How does an antibody cover a surface that is partly oily and partly polar? This site, on a protein from an Acinetobacter bacteriophage, combines aromatic side chains on a helix, strands with exposed backbone, and several positive charges. Burying nonpolar atoms usually pays, but any polar group stripped of water needs a new partner.

The target sequence: MSKLVQILLSKQLTVNLGRDDQGEAKTIVLQPGLQEVEQDIAEHWFVKAHSQAITSSDALSGELQVALDAANAAIESLTNQSEAATDQINQLTDDLKNRDKEVADLKIQLAKAQQTQSEAAKPADSPADTETKTKGK

The starting antibody Fv: VH: QVQLQESGPGLVKPSQTLSLTCSFSGFSSLTDDWMIGWIRQPSGKGLEWLAHITLLSGEEYNPSLKSRLTISKDTSKNQVSLKITSVTAADTAVYFCARVDPEIQQYADWGQGTLVTVSS VL: DIQMTQSTSSLSASVGDRVTITCRASQDISNYLSWYQQKPGKAVKLLIYYTDDLQSGVPSRFSGSGSGTDYTLTISSLQQEDFATYFCLQQLKVPLTFGQGTKLEIK

This is the structural model for those sequences.
């Protein structure tokens, strides 16, 4: 088994490795940055030609990029949670508004029912008082 | 079309520094990922790879000559240069520059060569 | 360093002949082998790469074969313009190394 070796690439590199079992060109694509590859890939003349010297500053920069990517993923997760919480608050606010409207409508219906029952309970010879005194415009 | 042209001093005295320039065209020195190498051929002998340089990454040298070789680039002039210090008669040769074709990753484009003679 | 040996330094042939030029590596080069043609006063020309891939613009009478340490260039029907010196090159590892060349001459 080949051991892994560190290389540093300044850009994406497509490496020709000859042919596959079907006679088609066999290639691999290596990404930019600090990475580990199999020793035979690291020693390939074209890979070696495009590999940069690794400094302690380069190693530190790679570690910082990993930390940055992790932080960005966490920010995205928290942003999604915040948006979901906002949506839930908006939904509950709308529900509350609808329930407030329903309560107001029920209060009106109750008042009408109480007025109808009160009018039905009055003696028959009192209809004139109802007609003239309670209507306004 | 890719073109490469070597230029050099023709004659160099022993112990001096030999300087060669490869002028190229037909590909962008700033945007293409190019690689150019130097190969030499002593009279009546075979080819010897000396060094190569890339746009972005750096240079590699033949270990047998590494202490005397310096390859460099000037992208503003579309040039690659090779210097050989402390020359002797063994450095008399035709010097070629050649470009690696990025699609096939082979030395596909060669200059016609320039003769350098090391003599008193 | 990987040494490349072309055991025949000079080969005589006639137009129309089938010619085979051999190249041997000091160790397995995994088909990272190319062939070049050199004529006096002309730029060196790539013929074959990765053992058997024909370079654009090279006549189909040129072909390559081999594996491991043993590689061949074949010219199926020699033409007048094919009289030249032929070099193999290994490109597995730095330093890149050439064979010493095989000069193909008119018989």
């Amino acid at each position: 088994m080949s051991k892994l070796v560190q290389i540093l690439l300044s850009k994406q590199l497509t490496v020709n490795l000859g042919r596959d079992d079907q006679g088609e060109a066999k290639t691999i694509v290596l990404q930019p940055g600090l990475q580990e590859v199999e020793q035979d890939i690291a020693e390939h003349w074209f890979v070696k030609a495009h590999s940069q010297a690794i400094t302690s500053s380069d190693a530190l920069s790679g570690e910082l990029q990993v930390a940055l990517d992790a932080a960005n993923a966490a920010i995205e997760s928290l942003t999604n949670q915040s948006e979901a919480a906002t949506d839930q608050i908006n939904q509950l606010t709308d529900d509350l508004k609808n329930r407030d409207k329903e309560v107001a409508d029920l209060k009106i219906q109750l008042a009408k029912a109480q007025q109808t029952q009160s009018e039905a309970a009055k003696p028959a010879d009192s209809p004139a008082d109802t007609e003239t005194k309670t209507k306004g415009k | 079309q890719v073109q490469l042209q070597e230029s050099g001093p023709g004659l160099v005295k022993p112990s001096q520094t030999l300087s060669l320039t490869c002028s190229f065209s037909g590909f962008s020195s700033l945007t293409d990922d190019w690689m150019i190498g130097w190969i030499r051929q002593p009279s009546g002998k075979g080819l010897e790879w000396l060094a190569h340089i890339t746009l972005l990454s750096g240079e590699e040298y033949n270990p047998s000559l590494k202490s005397r070789l310096t390859i460099s680039k000037d992208t503003s002039k579309n040039q690659v240069s090779l210097k050989i210090t402390s020359v002797t008669a063994a450095d008399t040769a035709v010097y070629f520059c050649a470009r690696v074709d990025p699609e096939i990753q082979q030395y596909a484009d060669w200059g016609q060569g320039t003769l350098v003679t090391v003599s008193s | 360093d990987i040494q490349m040996t072309q055991s025949t330094s000079s080969l005589s042939a006639s137009v129309g002949d089938r010619v085979t030029i051999t190249c041997r590596a000091s160790q397995d080069i995994s088909n990272y082998l190319s062939w070049y043609q050199q004529k006096p006063g002309k730029a060196v020309k790539l013929l074959i790469y990765y053992t058997d891939d024909l370079q654009s613009g090279v006549p189909s009478r040129f072909s390559g074969s081999g594996s491991g340490t043993d590689y061949t260039l074949t010219i199926s029907s020699l033409q007048q313009e094919d009289f030249a010196t032929y070099f193999c090159l290994q490109q597995l590892k730095v330093p890149l190394t050439f064979g010493q060349g095989t000069k193909l001459e008119i018989k």

Binder residues carry HC or LC for heavy or light chain, numbered sequentially along each chain, and residues without a prefix belong to the target. Each mutant is built on the incumbent, the best design so far, and compared with it. All structures come from modelling, and all binding effects are predicted from those models rather than measured.

## LC D52N and L92Y

LC D52 forms a salt bridge with R19, while LC L92 hydrogen-bonds to W45, backbone to backbone. What happens with LC D52N and L92Y?

The pair is predicted to be neutral, so the incumbent stays. LC Y92 keeps the backbone bond, which needs no particular side chain. LC N52 only grazes R19, and HC D33 loses its salt bridge with K11, suggesting that neither charge pair is essential here.

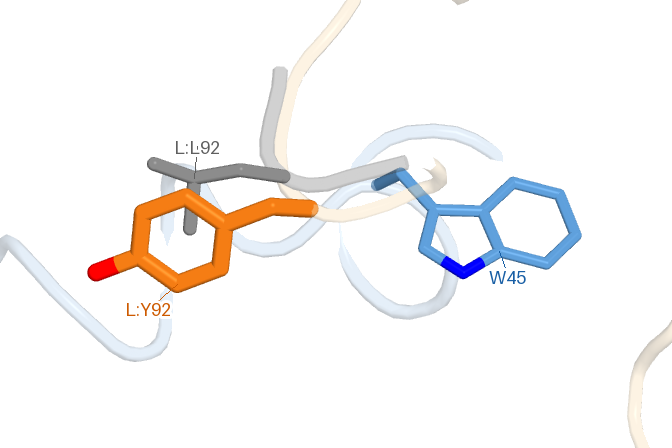
LC L92Y beside W45, with the old side chain gray, the new one orange and target residues blue. Only one of the repeated predictions is pictured each time, with dashes for its possible hydrogen bonds; a bond that most other predictions lack is treated as absent in the text.

## HC L56R and LC L96K

HC L56 bonds to Q52 through its own backbone, and LC L96 rests against W45. How do HC L56R and LC L96K fare?

They are predicted to destabilize the complex and are dropped. The model cannot place this mutant reliably, so its contacts are unknown. Burying lysine beside tryptophan may be costly, as may adding positive charge near a basic surface.

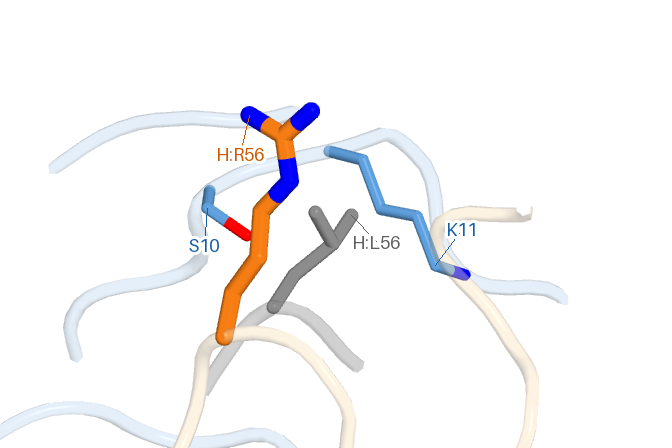
HC L56R, shown with S10 and K11.

## HC S57G and I104L, LC Q91D

HC S57 touches H50 and bonds to its backbone, HC I104 brushes N16, and LC Q91 lies against W45 with a backbone hydrogen bond to it. What follows from HC S57G, HC I104L and LC Q91D?

The result is a predicted loss, with no dependable binding arrangement. Glycine lacks serine's hydroxyl and loosens the loop, but the blame cannot be assigned to one mutation.

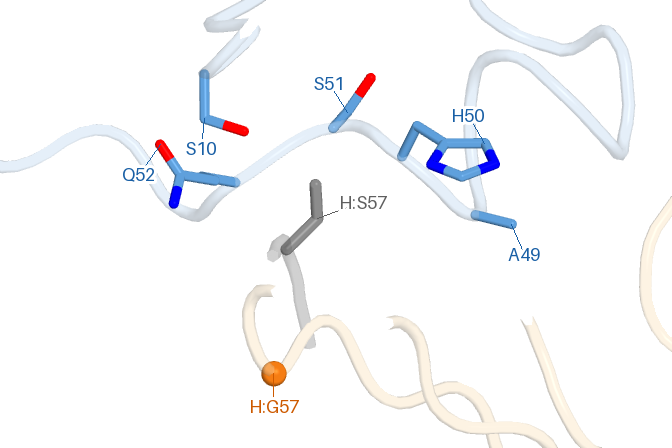
HC S57G overlaid on the incumbent's pose, near A49, H50, S51 and Q52.

## HC D33P and S57G, LC Q91L

HC D33 pairs with K11, HC S57 with H50, and LC Q91 with W45. What about HC D33P, HC S57G and LC Q91L?

These are expected to hurt, and the starting design remains. Again the placement is too uncertain to read. HC S57G recurs, making it a suspect, though proline could also distort the first HC loop.

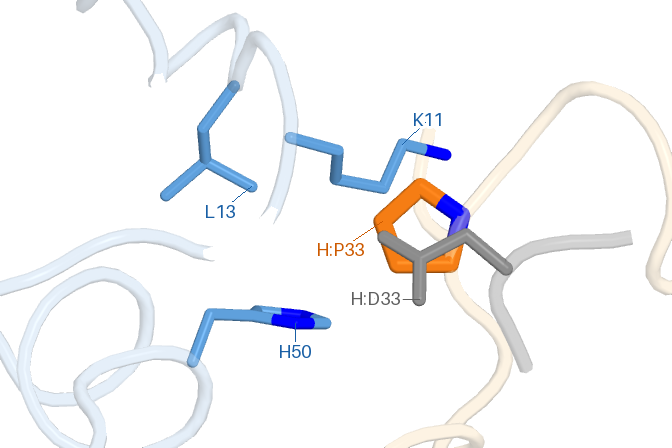
HC D33P overlaid on the incumbent's pose, near K11, L13 and H50.

## HC D33L and M35I, LC Y32L

Besides the HC D33 bridge to K11, the incumbent has HC M35 against W45, F46, A49 and H50, and LC Y32 against H44. What do HC D33L, HC M35I and LC Y32L do?

A predicted gain makes this mutant the incumbent. HC L33 meets H50, HC I35 covers W45, F46 and H50, and LC L32 lies on L17 and G18. Neighbouring HC D32 takes over the K11 bridge. Together, the aliphatic side chains probably fit the helix and strand better without sacrificing the charge pair.

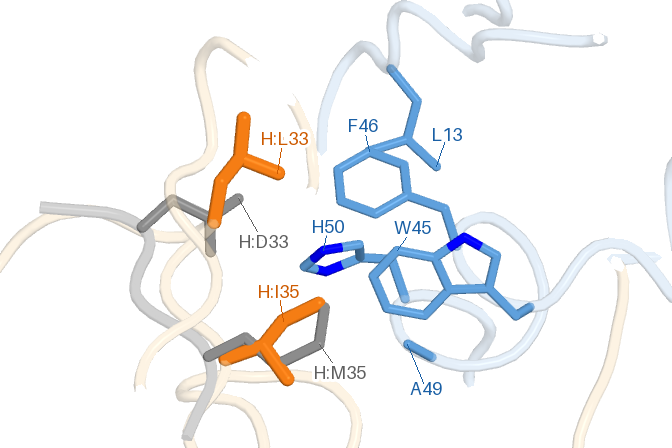
HC M35I and D33L near W45, F46 and H50, with the old binder overlaid on the new pose.

## HC L33H and I35N

HC L33 touches H50, and HC I35 touches W45, F46 and H50. How does the site respond to HC L33H and I35N?

The change is predicted to be deleterious and is discarded. HC H33 reaches L13 and bonds to the Q12 backbone, but HC N35 makes only faint contact with the helix. The new bond apparently cannot repay the lost nonpolar packing.

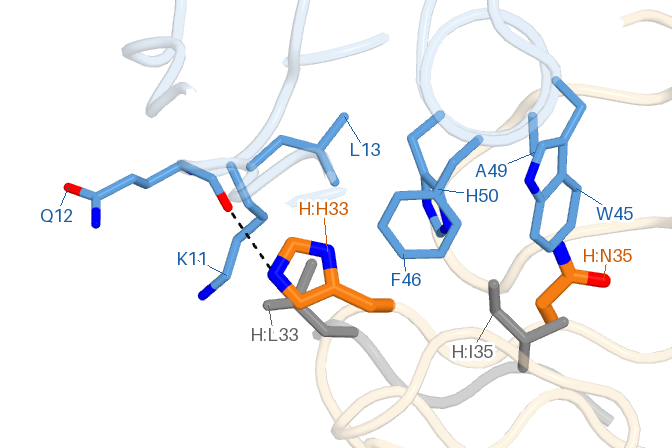
HC I35N and L33H among Q12, L13, W45, F46 and H50.

## LC N31Y, L32F and D52N

LC N31 lies against R19, LC L32 against L17 and G18, and LC D52 bridges to R19. What comes of LC N31Y, L32F and D52N?

The incumbent holds, as this set is expected to hurt. Both rings keep their predecessors' partners, and LC N52 hydrogen-bonds to R19, but LC L92 and LC V94 lose contacts with W45. Since LC D52N appeared in a neutral mutant earlier, the added bulk may be responsible, perhaps by nudging the chain.

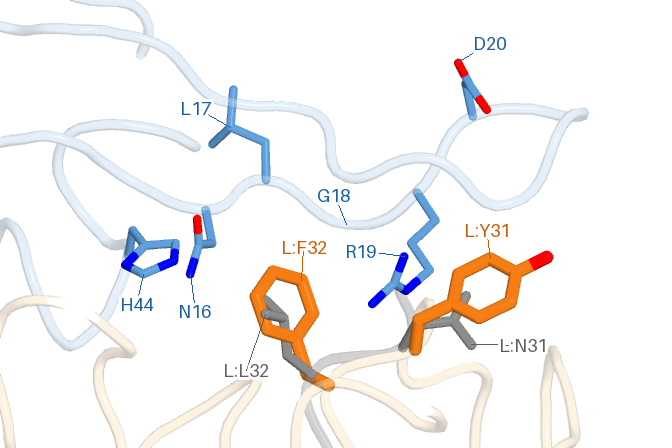
LC L32F and N31Y beside L17, G18 and R19.

## HC G58N and LC L96F

HC G58 has no lasting contact with the target, and LC L96 sits against W45. What is the effect of HC G58N and LC L96F?

They are predicted to stabilize the complex, and both are carried forward. HC N58 touches A49 and bonds to the backbone of K48, A49 and S51, while LC F96 meets W45. The antibody shifts, trading the HC D32 bridge to K11 for a bond from the HC T31 backbone. An amide suits the exposed backbone at a helix end, and a ring suits tryptophan, so either mutation could contribute.

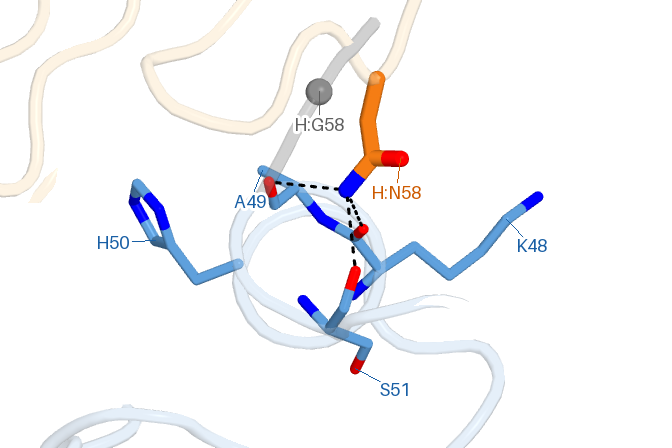
HC G58N beside K48, A49, H50 and S51.

## HC T54S, P102N and Q106T

HC T54 touches A49 and bonds to its backbone, HC P102 skims F46, and HC Q106 has no consistent partner. Where do HC T54S, P102N and Q106T lead?

The combination is predicted to be beneficial and becomes the incumbent. HC S54 keeps its hold on A49, HC N102 settles against F46, and HC T106 remains unengaged. LC L32 also regains L17, and LC Q91 regains packing with W45. Removing proline may let the loop seat better, although no mutant isolates that effect.

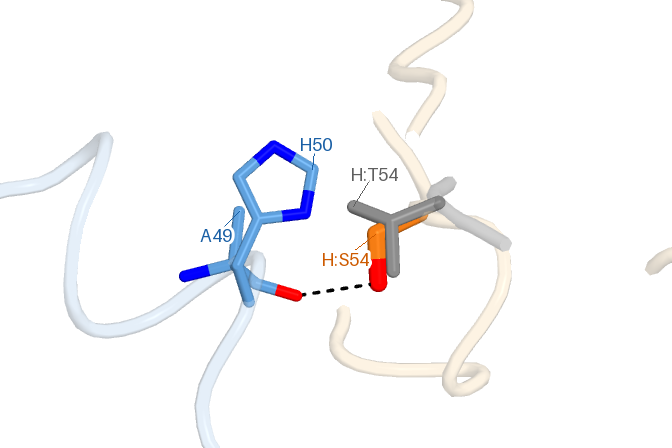
HC T54S beside A49 and H50.

## HC E59T, LC S30Y and Q91D

HC E59 makes no regular contact, LC S30 bonds backbone to backbone with R19, and LC Q91 both touches and bonds to W45. Do HC E59T, LC S30Y and LC Q91D matter?

Neither gain nor loss is predicted, and none is kept. HC T59 stays unengaged, and both backbone bonds survive, probably explaining the tolerance. LC D91 gives up packing against W45, and LC L32 slips off L17, at no evident net cost.

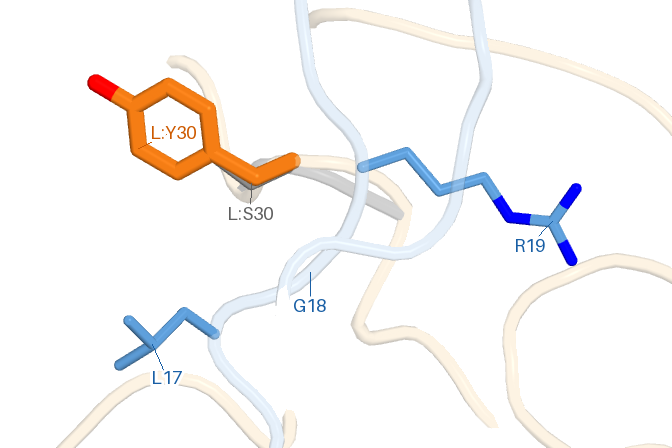
LC S30Y beside L17, G18 and R19.

## HC I35K and S54I, LC D52A

HC I35 covers the helix face, HC S54 bonds to A49, and LC D52 pairs with R19. What results from HC I35K, HC S54I and LC D52A?

A large predicted loss rules them out, and no trustworthy arrangement emerges. Lysine would bring charge into an aromatic patch, isoleucine lacks the hydroxyl, and alanine cannot form the salt bridge. Any of these could contribute.

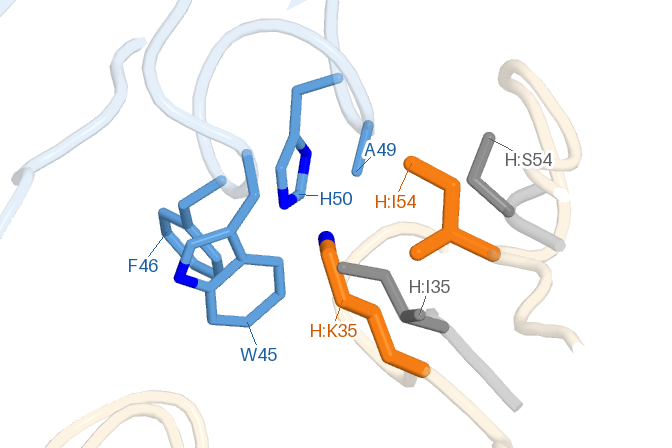
HC I35K and S54I near W45, F46, A49 and H50.

## HC L56I, LC Q91D and L92Y

HC L56 now lies along H50, S51 and Q52. LC Q91 touches and bonds to W45, which LC L92 merely brushes. How do HC L56I, LC Q91D and LC L92Y compare?

They are predicted to be neutral, leaving the incumbent in place. HC I56 keeps H50 and S51, LC D91 keeps the backbone bond, and LC Y92 stays peripheral. LC V94 gains contact with W45, perhaps offsetting packing lost elsewhere, including at L17 and N16.

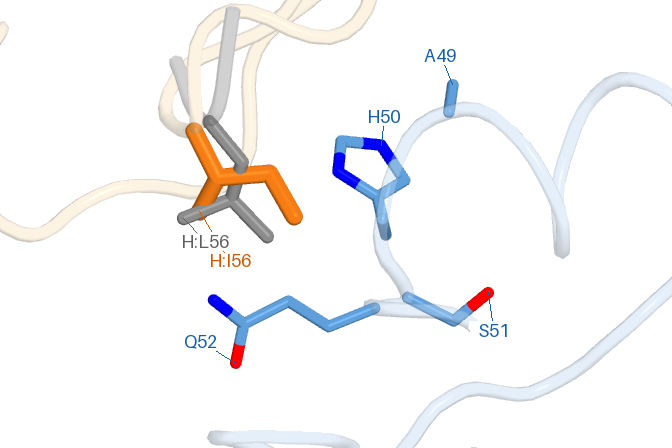
HC L56I beside H50, S51 and Q52.

## LC S30Y, L92Y and V94L

LC S30 bonds to the R19 backbone, while LC L92 and LC V94 sit at the fringe of W45. What changes with LC S30Y, L92Y and V94L?

Predicted binding stays about level, so these are not adopted. LC Y30 preserves the bond, LC Y92 hardly reaches W45, and LC L94 packs against it. Extra bulk at this rim seems to add little.

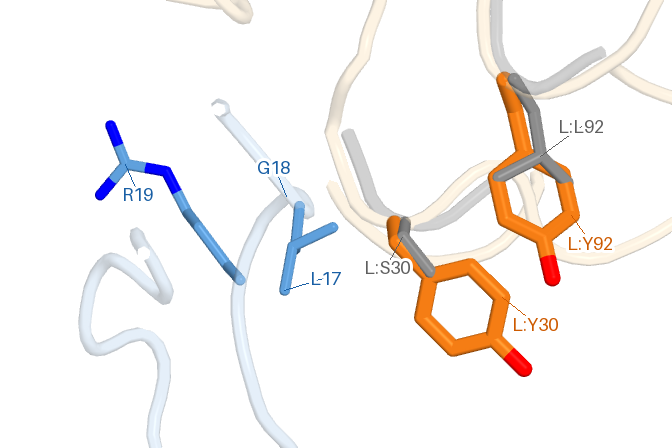
LC S30Y and L92Y, shown with L17, G18 and R19.

## HC D32Q, S54K and N102Y

HC D32 now has no steady partner, HC S54 bonds to A49, and HC N102 rests on F46. What happens with HC D32Q, S54K and N102Y?

They are predicted to destabilize the complex severely and are rejected. HC Y102 bonds to the Q12 backbone and touches L13, F46 and H50, while HC Q32 grazes K11. However, HC K54 loses the A49 bond, HC I35 leaves W45, HC L56 leaves H50, and HC T31 releases K11. The larger side chains may displace established contacts while making new ones.

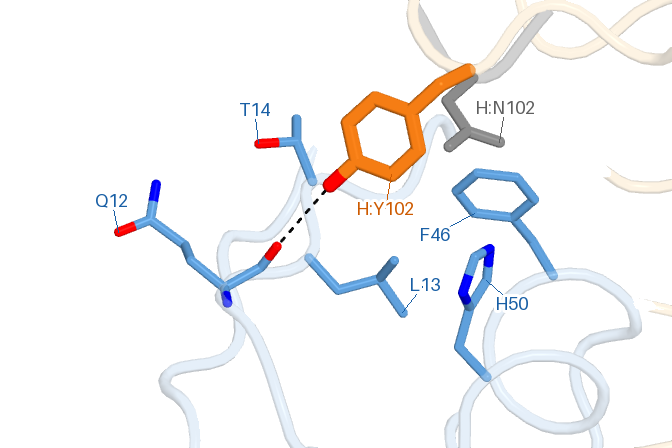
HC N102Y among Q12, L13, F46 and H50.

## What this target wants

The best design carries HC D33L, M35I, T54S, G58N, P102N and Q106T, with LC Y32L and L96F. It is predicted to bind far better than the start, though its modelled interface is only moderately certain.

Its sequence: VH: QVQLQESGPGLVKPSQTLSLTCSFSGFSSLTDLWIIGWIRQPSGKGLEWLAHISLLSNEEYNPSLKSRLTISKDTSKNQVSLKITSVTAADTAVYFCARVDNEIQTYADWGQGTLVTVSS VL: DIQMTQSTSSLSASVGDRVTITCRASQDISNLLSWYQQKPGKAVKLLIYYTDDLQSGVPSRFSGSGSGTDYTLTISSLQQEDFATYFCLQQLKVPFTFGQGTKLEIK

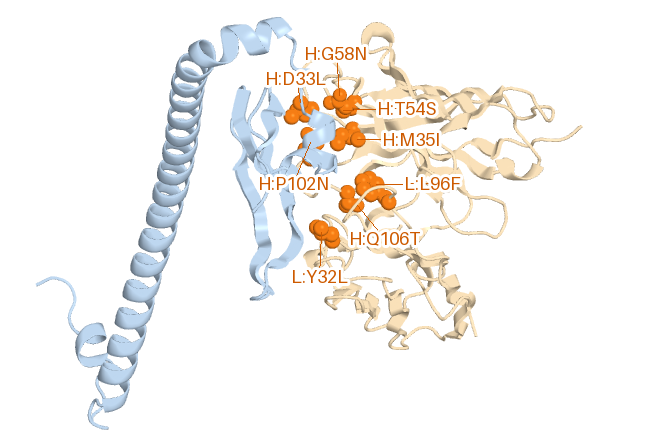
The whole complex, with the target pale blue, the binder pale orange and side chains that differ from the start as orange spheres.

The predictions favor nonpolar cover for the helix face of W45, F46, A49 and H50: aliphatic side chains at HC 33, 35, 56 and 100, and phenylalanine at LC 96. They favor small polar residues at the helix end, where HC S54 and HC N58 bond to backbone, and asparagine at HC 102 beside F46. Along the strand, LC L32 covers L17 and G18, and HC Q105 bonds to the backbone of T14 and N16. HC E60 and LC D52 pair with K48 and R19, though salt bridges seem less decisive, and LC 30, 91 and 92 tolerate some change.

The predictions argue against polar or charged residues at HC 35, lysine at LC 96, bulk at HC 54, glycine at HC 57, and paired rings at LC 31 and 32. Each was tested alongside other mutations, so these preferences remain inferences.